The surface of the Aquirufa regulatory protein RecX covered by this nanobody is largely helical, mixing aromatic and aliphatic side chains with lysines, arginines and glutamates. All structures and effects described here are plausible but untested predictions of a structural model. Each chain is numbered sequentially, without an antibody numbering scheme.

Target sequence: MKSEVLQKLARYCAYQERCKWEIQVKMDSFLVLPEDQQAYLDWLEDNNYLNQERFARLFVRSKFNQKSWGRNKIKFELKRLQVSDALVQTALSELRELPYESTLESMLNEKFKHLKDLNDWAKKQKCYQYAMRKGFEPDLISLYIQQLN

Starting nanobody: ELQLVESGGGLVQAGGSLTVSCAASGRTFDYYDLGWSRQAPGKERELVAGIEDDGSTKYADSVKGRFTISRDNAKNTLYLQMNSLKPEDTAMYYCAAKLRSISDIWILDMFNYWGQGTQVTVSG

This is the structural model for those sequences.
Amino acid sequence: MKSEVLQKLARYCAYQERCKWEIQVKMDSFLVLPEDQQAYLDWLEDNNYLNQERFARLFVRSKFNQKSWGRNKIKFELKRLQVSDALVQTALSELRELPYESTLESMLNEKFKHLKDLNDWAKKQKCYQYAMRKGFEPDLISLYIQQLN
Amino acid sequence: ELQLVESGGGLVQAGGSLTVSCAASGRTFDYYDLGWSRQAPGKERELVAGIEDDGSTKYADSVKGRFTISRDNAKNTLYLQMNSLKPEDTAMYYCAAKLRSISDIWILDMFNYWGQGTQVTVSG
């Protein structure tokens, strides 16, 4: 392992929490051969720069708080980042400490309030599609859609 | 592996308009936040515009109101519409991509994939 590459990777991880795949892509950009990459990953893990569970938990909290993503979108995106199914399930437990249902309710009310020149049925359809794109569960969306006026 | 190819550069008169585009191959844009940077002769590369998959955009102050970034994930193409062009907009324009992850930090070091660039020259 080259000391210069380790220092660059450590700074990359210290700047922001990284998943394993992000680090592998960064190593490719440094022209680290695939057969050499595992040694760098092992070093980063041993020195606490890389932790897939820590990344996944922070991802859940950050995307919920910053983008109002629902459980289905967060799960999908973690899997696309190559986080294991077991870690995805562990990380999703972070939502238990967050105002998940009240955020959905507030998001739907805000969307409904700002829709113009539509009847209530059309507004509710747009709100439903909006919450679906955010990754909220259909049955939960339907519950709060019924309360809009 | 994601590969990026820019096109649409050329010579344009000051006050004119131009659109540059970036085509992706190897992978789709679905996983990525996208951006444009530029490098004028003798200057450092700078981020010009960025776009997330939800349509959220960011612009450098020097181009705000004049440039529009857009993406078409179905065509695997990124666009930069440049209006009211000035001579100081003359630069090599580079398409860039980064994995969508936790942070929305928009600095050059966050981008992992770059195109070869397309030259834009504004005369007058």

Most initial contacts come from the binder's CDR3, with a few from CDR1 and CDR2. Each design is built on, and compared with, the best one so far, termed the template.

Under the CDR3 mutation N112R, predicted binding to RecX is severely impaired. The original asparagine packs against target V25, whereas the mutant cannot be placed reliably. A long, positive side chain may be poorly suited to the neighbourhood of target K26.

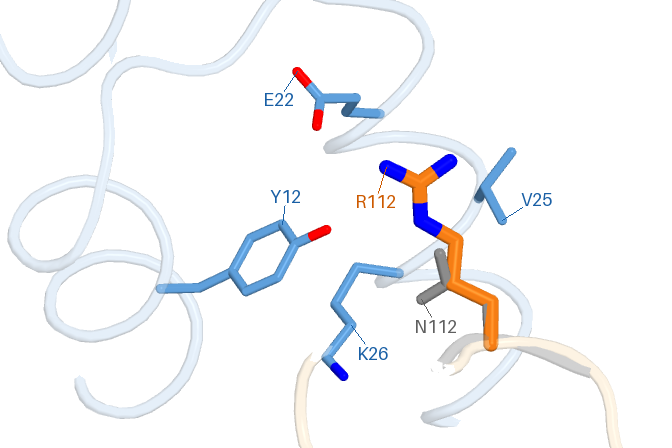
N112R overlaid on the template's pose, with the old side chain in gray, the new in orange, and target Y12, E22, V25 and K26 in blue. Throughout, dashed lines are the polar contacts of just the one model drawn; the description keeps to bonds found in a majority of the models.

The next design combines D30S (CDR1), D53S (CDR2) and I102V (CDR3), and is predicted to bind more loosely than the template. Beforehand, binder D30 grazes target R80, D53 forms a salt bridge with target K73, and I102 lies against target E17, F55, L58 and F59. No dependable arrangement emerges afterwards, so the contacts cannot apportion the loss.

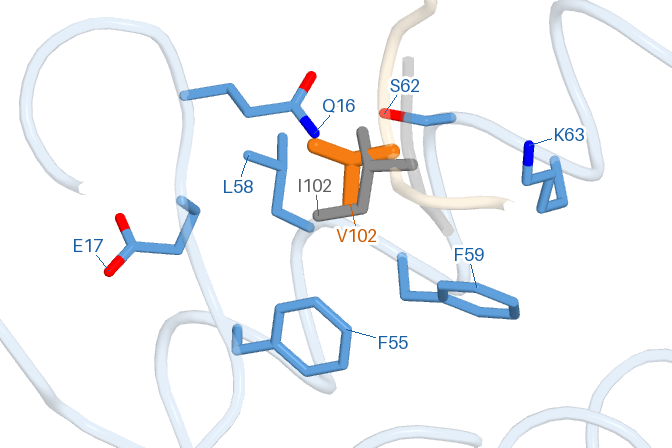
I102V among target Q16, E17, F55, L58, F59, S62 and K63.

The binder bearing L99I, S103H and M110F in CDR3 is expected to perform like the template, which is retained. I99 keeps the leucine's contacts with target W21, E22 and V25. Position 103 moves its hydrogen bond from target Q16 to Q66, and position 110 exchanges packing against target R18 for Y12 while keeping Y15. These exchanges may roughly cancel.

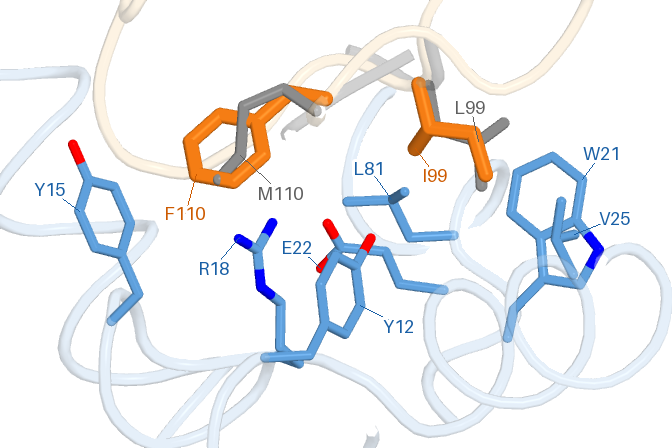
L99I and M110F with target Y12, Y15, R18, W21, E22, V25 and L81.

With S101T, M110D and N112A in CDR3, modelled binding is improved, and this design becomes the template. T101 keeps the serine's hydrogen bond to target E22 and backbone bond to K63 and, with its extra methyl group, now packs against target E22, F55 and L81. D110 replaces methionine packing against target Y15 and R18 with a salt bridge to R18, while A112 only brushes target V25, K26 and S29. Better filling and charge pairing plausibly outweigh the loss of the bonds from binder D53 to target K73 and from binder S103 to target Q16, although no single mutation can be credited.

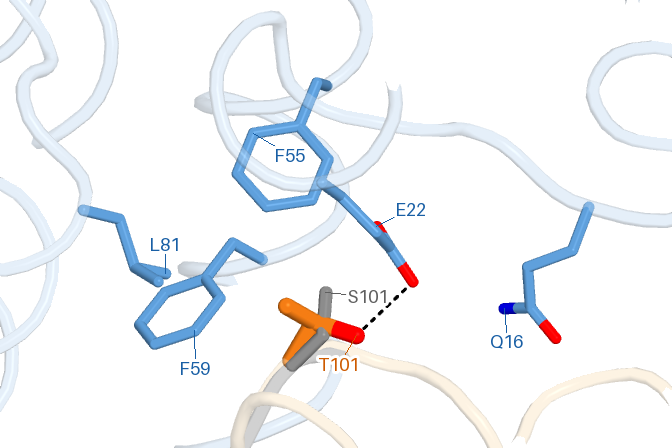
S101T with target Q16, E22, F55, F59 and L81.

When D54F (CDR2) is evaluated with I107F and A112L (CDR3), the result is a looser predicted binder than the template. Position 54 trades a salt bridge with target K67 for packing against target K73, R133 and K134. F107 loses the isoleucine's hold on target Y15, and L112 rests on target V25. The new contacts, including salt bridges elsewhere, apparently fail to repay these losses.

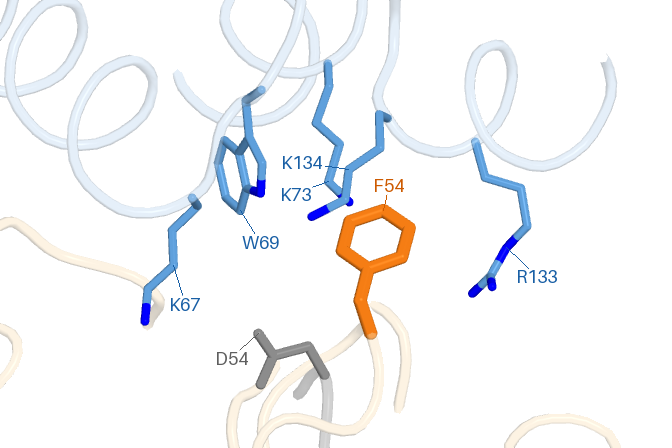
D54F with target K67, W69, K73, R133 and K134.

The binder carrying D53S alone is predicted to match the template, and the mutation is not kept. Neither side chain contacts RecX consistently from this CDR2 position, which probably explains the tolerance.

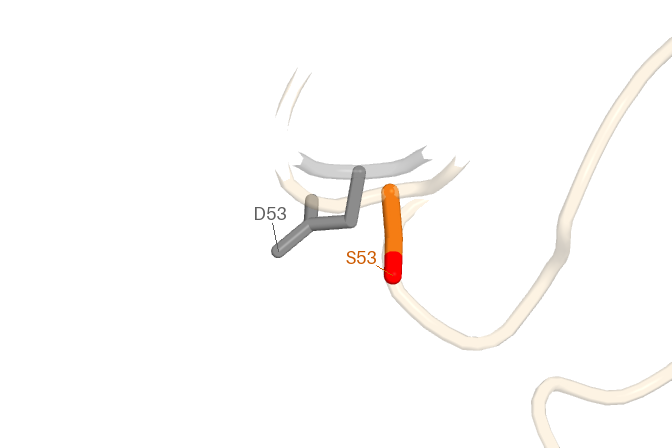
D53S, with no target residue near enough to be shown.

Computed binding under R100Y in CDR3 is greatly impaired. The arginine forms a salt bridge with target E77, despite lying near the target's positive K73 and R80; the tyrosine instead leans on target W69. Aromatic packing seems a poor substitute for that charge pair, even with the repulsion removed.

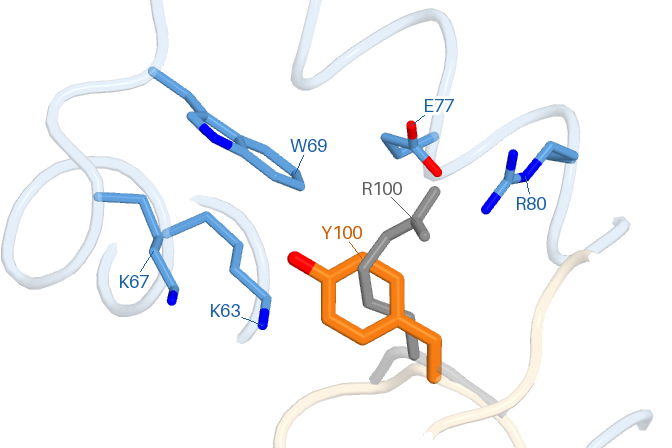
R100Y with target K63, K67, W69, E77 and R80.

The neighbouring mutation T101I gives a far looser binder than the template in the model. The threonine hydrogen-bonds to target E22 and fits against target F55 and L81, but the isoleucine variant has no well-defined placement. The site may not accept a side chain that is both larger and wholly nonpolar.

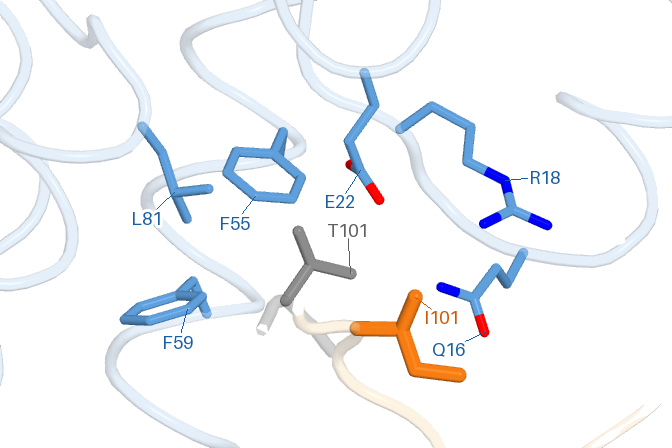
T101I with target Q16, R18, E22, F55, F59 and L81.

The design bearing Y31F (CDR1), D54P (CDR2) and D109S (CDR3) is expected to underperform the template by a wide margin. F31 preserves packing against target W21 and R80, and S109 preserves a backbone hydrogen bond to target K26. P54 forfeits the salt bridge with target K67 and scarcely reaches target K73. That loss, together with proline's constraint on the backbone, is a possible cause, but it is not tested separately.

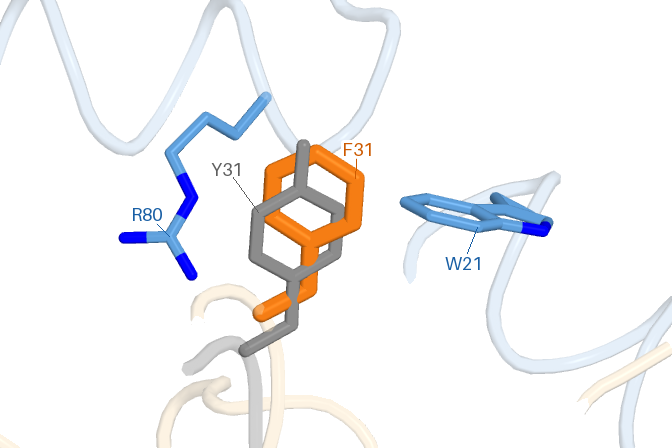
Y31F beside target W21 and R80.

Under Y113V, at the end of CDR3, predicted binding is improved, and the mutation is carried forward. The tyrosine packs against target V25, which the valine hardly touches, while binder S103 gains a backbone hydrogen bond to target Q16. The local contacts do not explain the gain; a smaller residue may let the loop settle differently.

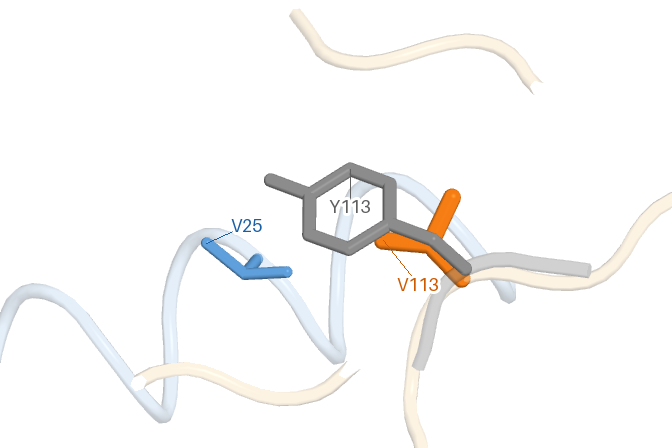
Y113V beside target V25.

Next evaluated are Y32V (CDR1) with I102T and A112F (CDR3), and the resulting binder is predicted to be much looser than the template. In the template, Y32 skims target V25, I102 sits on target F55, L58 and F59, and A112 fits against target V25 and K26. The mutant cannot be positioned with confidence. A hydroxyl on the hydrophobic patch or crowding at binder position 112 could each contribute.

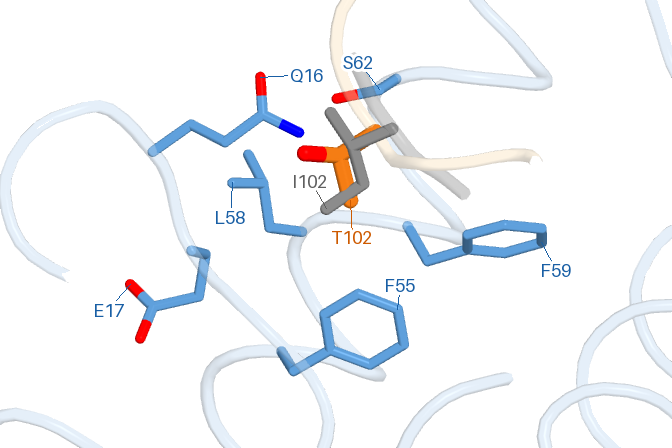
I102T with target Q16, E17, F55, L58, F59 and S62.

The binder bearing I102V alone outperforms the template in the prediction and replaces it. Valine retains the packing against target F55, L58 and F59 and adds backbone hydrogen bonds to target Q16 and K63, suggesting that one carbon fewer lets the loop sit closer. Binder R100 gains packing against target F59 and K63, and binder D53 pairs with target R80, although T101 loses its hydrogen bond to target E22. The earlier setback involving I102V may therefore reflect its companion mutations or the different template.

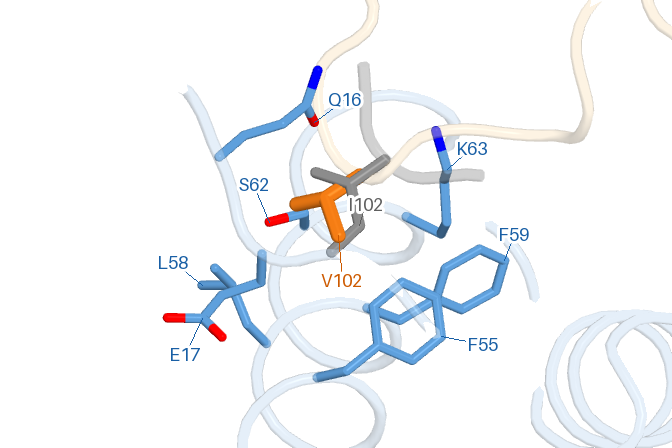
I102V with target Q16, E17, F55, L58, F59, S62 and K63.

Modelled binding under D30E and Y31D (CDR1) with T101S (CDR3) is impaired. E30 loses a backbone hydrogen bond to target R80, while D31 exchanges packing against that arginine for a salt bridge and still touches target W21. S101 keeps the backbone bond to target K63 but lacks the threonine's packing against target Q16. Reduced packing may contribute, though the three effects cannot be separated.

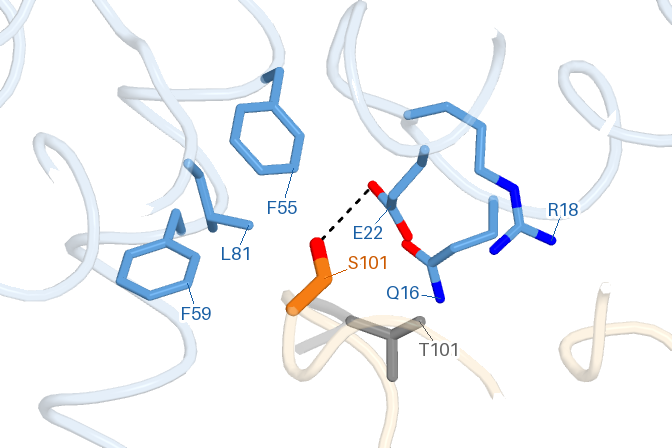
T101S with target Q16, R18, E22, F55, F59 and L81.

The CDR1 mutation Y32F yields a binder computed to be looser than the template. The tyrosine lightly touches target W21 and V25, whereas phenylalanine packs against V25. Elsewhere, a backbone hydrogen bond from binder D109 to target K26 disappears, one from binder A112 to target S29 forms, and binder R100 approaches the like-charged target K67. The cost of removing the hydroxyl thus seems indirect.

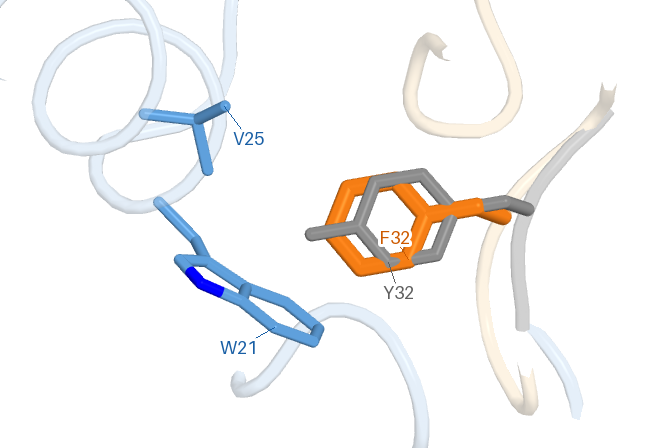
Y32F beside target W21 and V25.

The binder bearing T101N in CDR3 is expected to underperform the template. Asparagine keeps the threonine's contacts with target Q16 and K63 and adds a hydrogen bond to Q16. However, binder V102 loses its backbone bonds to both residues, and binder R100 leaves target F59, suggesting that the longer side chain displaces its neighbours.

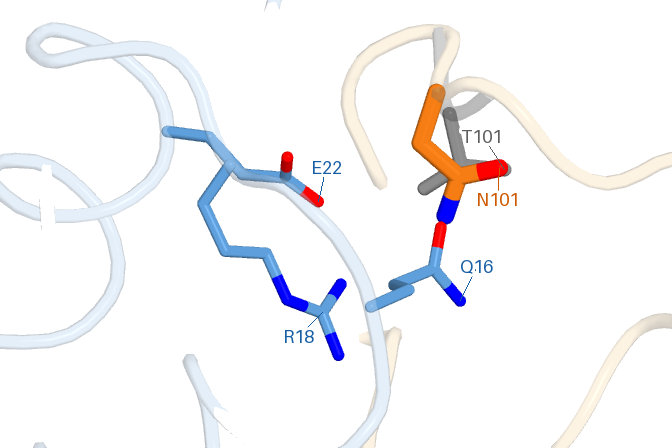
T101N with target Q16, R18 and E22.

The best design overall carries S101T, I102V, M110D, N112A and Y113V, all in CDR3. It is predicted to bind far better than the starting nanobody, and its interface is modelled with confidence.

Final sequence: ELQLVESGGGLVQAGGSLTVSCAASGRTFDYYDLGWSRQAPGKERELVAGIEDDGSTKYADSVKGRFTISRDNAKNTLYLQMNSLKPEDTAMYYCAAKLRTVSDIWILDDFAVWGQGTQVTVSG

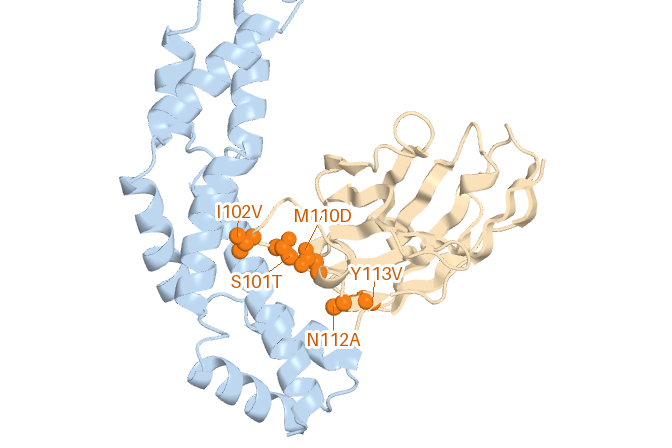
The final complex, with RecX in pale blue, the nanobody in pale orange and the mutated side chains as orange spheres.

The predictions favour an interface centred on binder positions 100 to 102: an arginine to pair with target E77, a compact threonine, and a small hydrophobic residue that covers target F55, L58 and F59 while its backbone bonds to target Q16 and K63. Around this core, acidic side chains meet the target's positive charges, with binder E52 at K67, D53 at R80, D104 at K63 and K67, and D110 at R18. Further packing comes from binder Y31 and L99 on target W21, and from binder I107 on target Y15.

At the binder's periphery, the model prefers tyrosine at 32, valine at 113 and, less certainly, alanine at 112. It disfavours tyrosine at 100, isoleucine or asparagine at 101, and arginine at 112. Combined mutations also caution against replacing binder D54 or making position 102 polar. Overall, the predictions favour matched charges and compact CDR3 side chains over added bulk.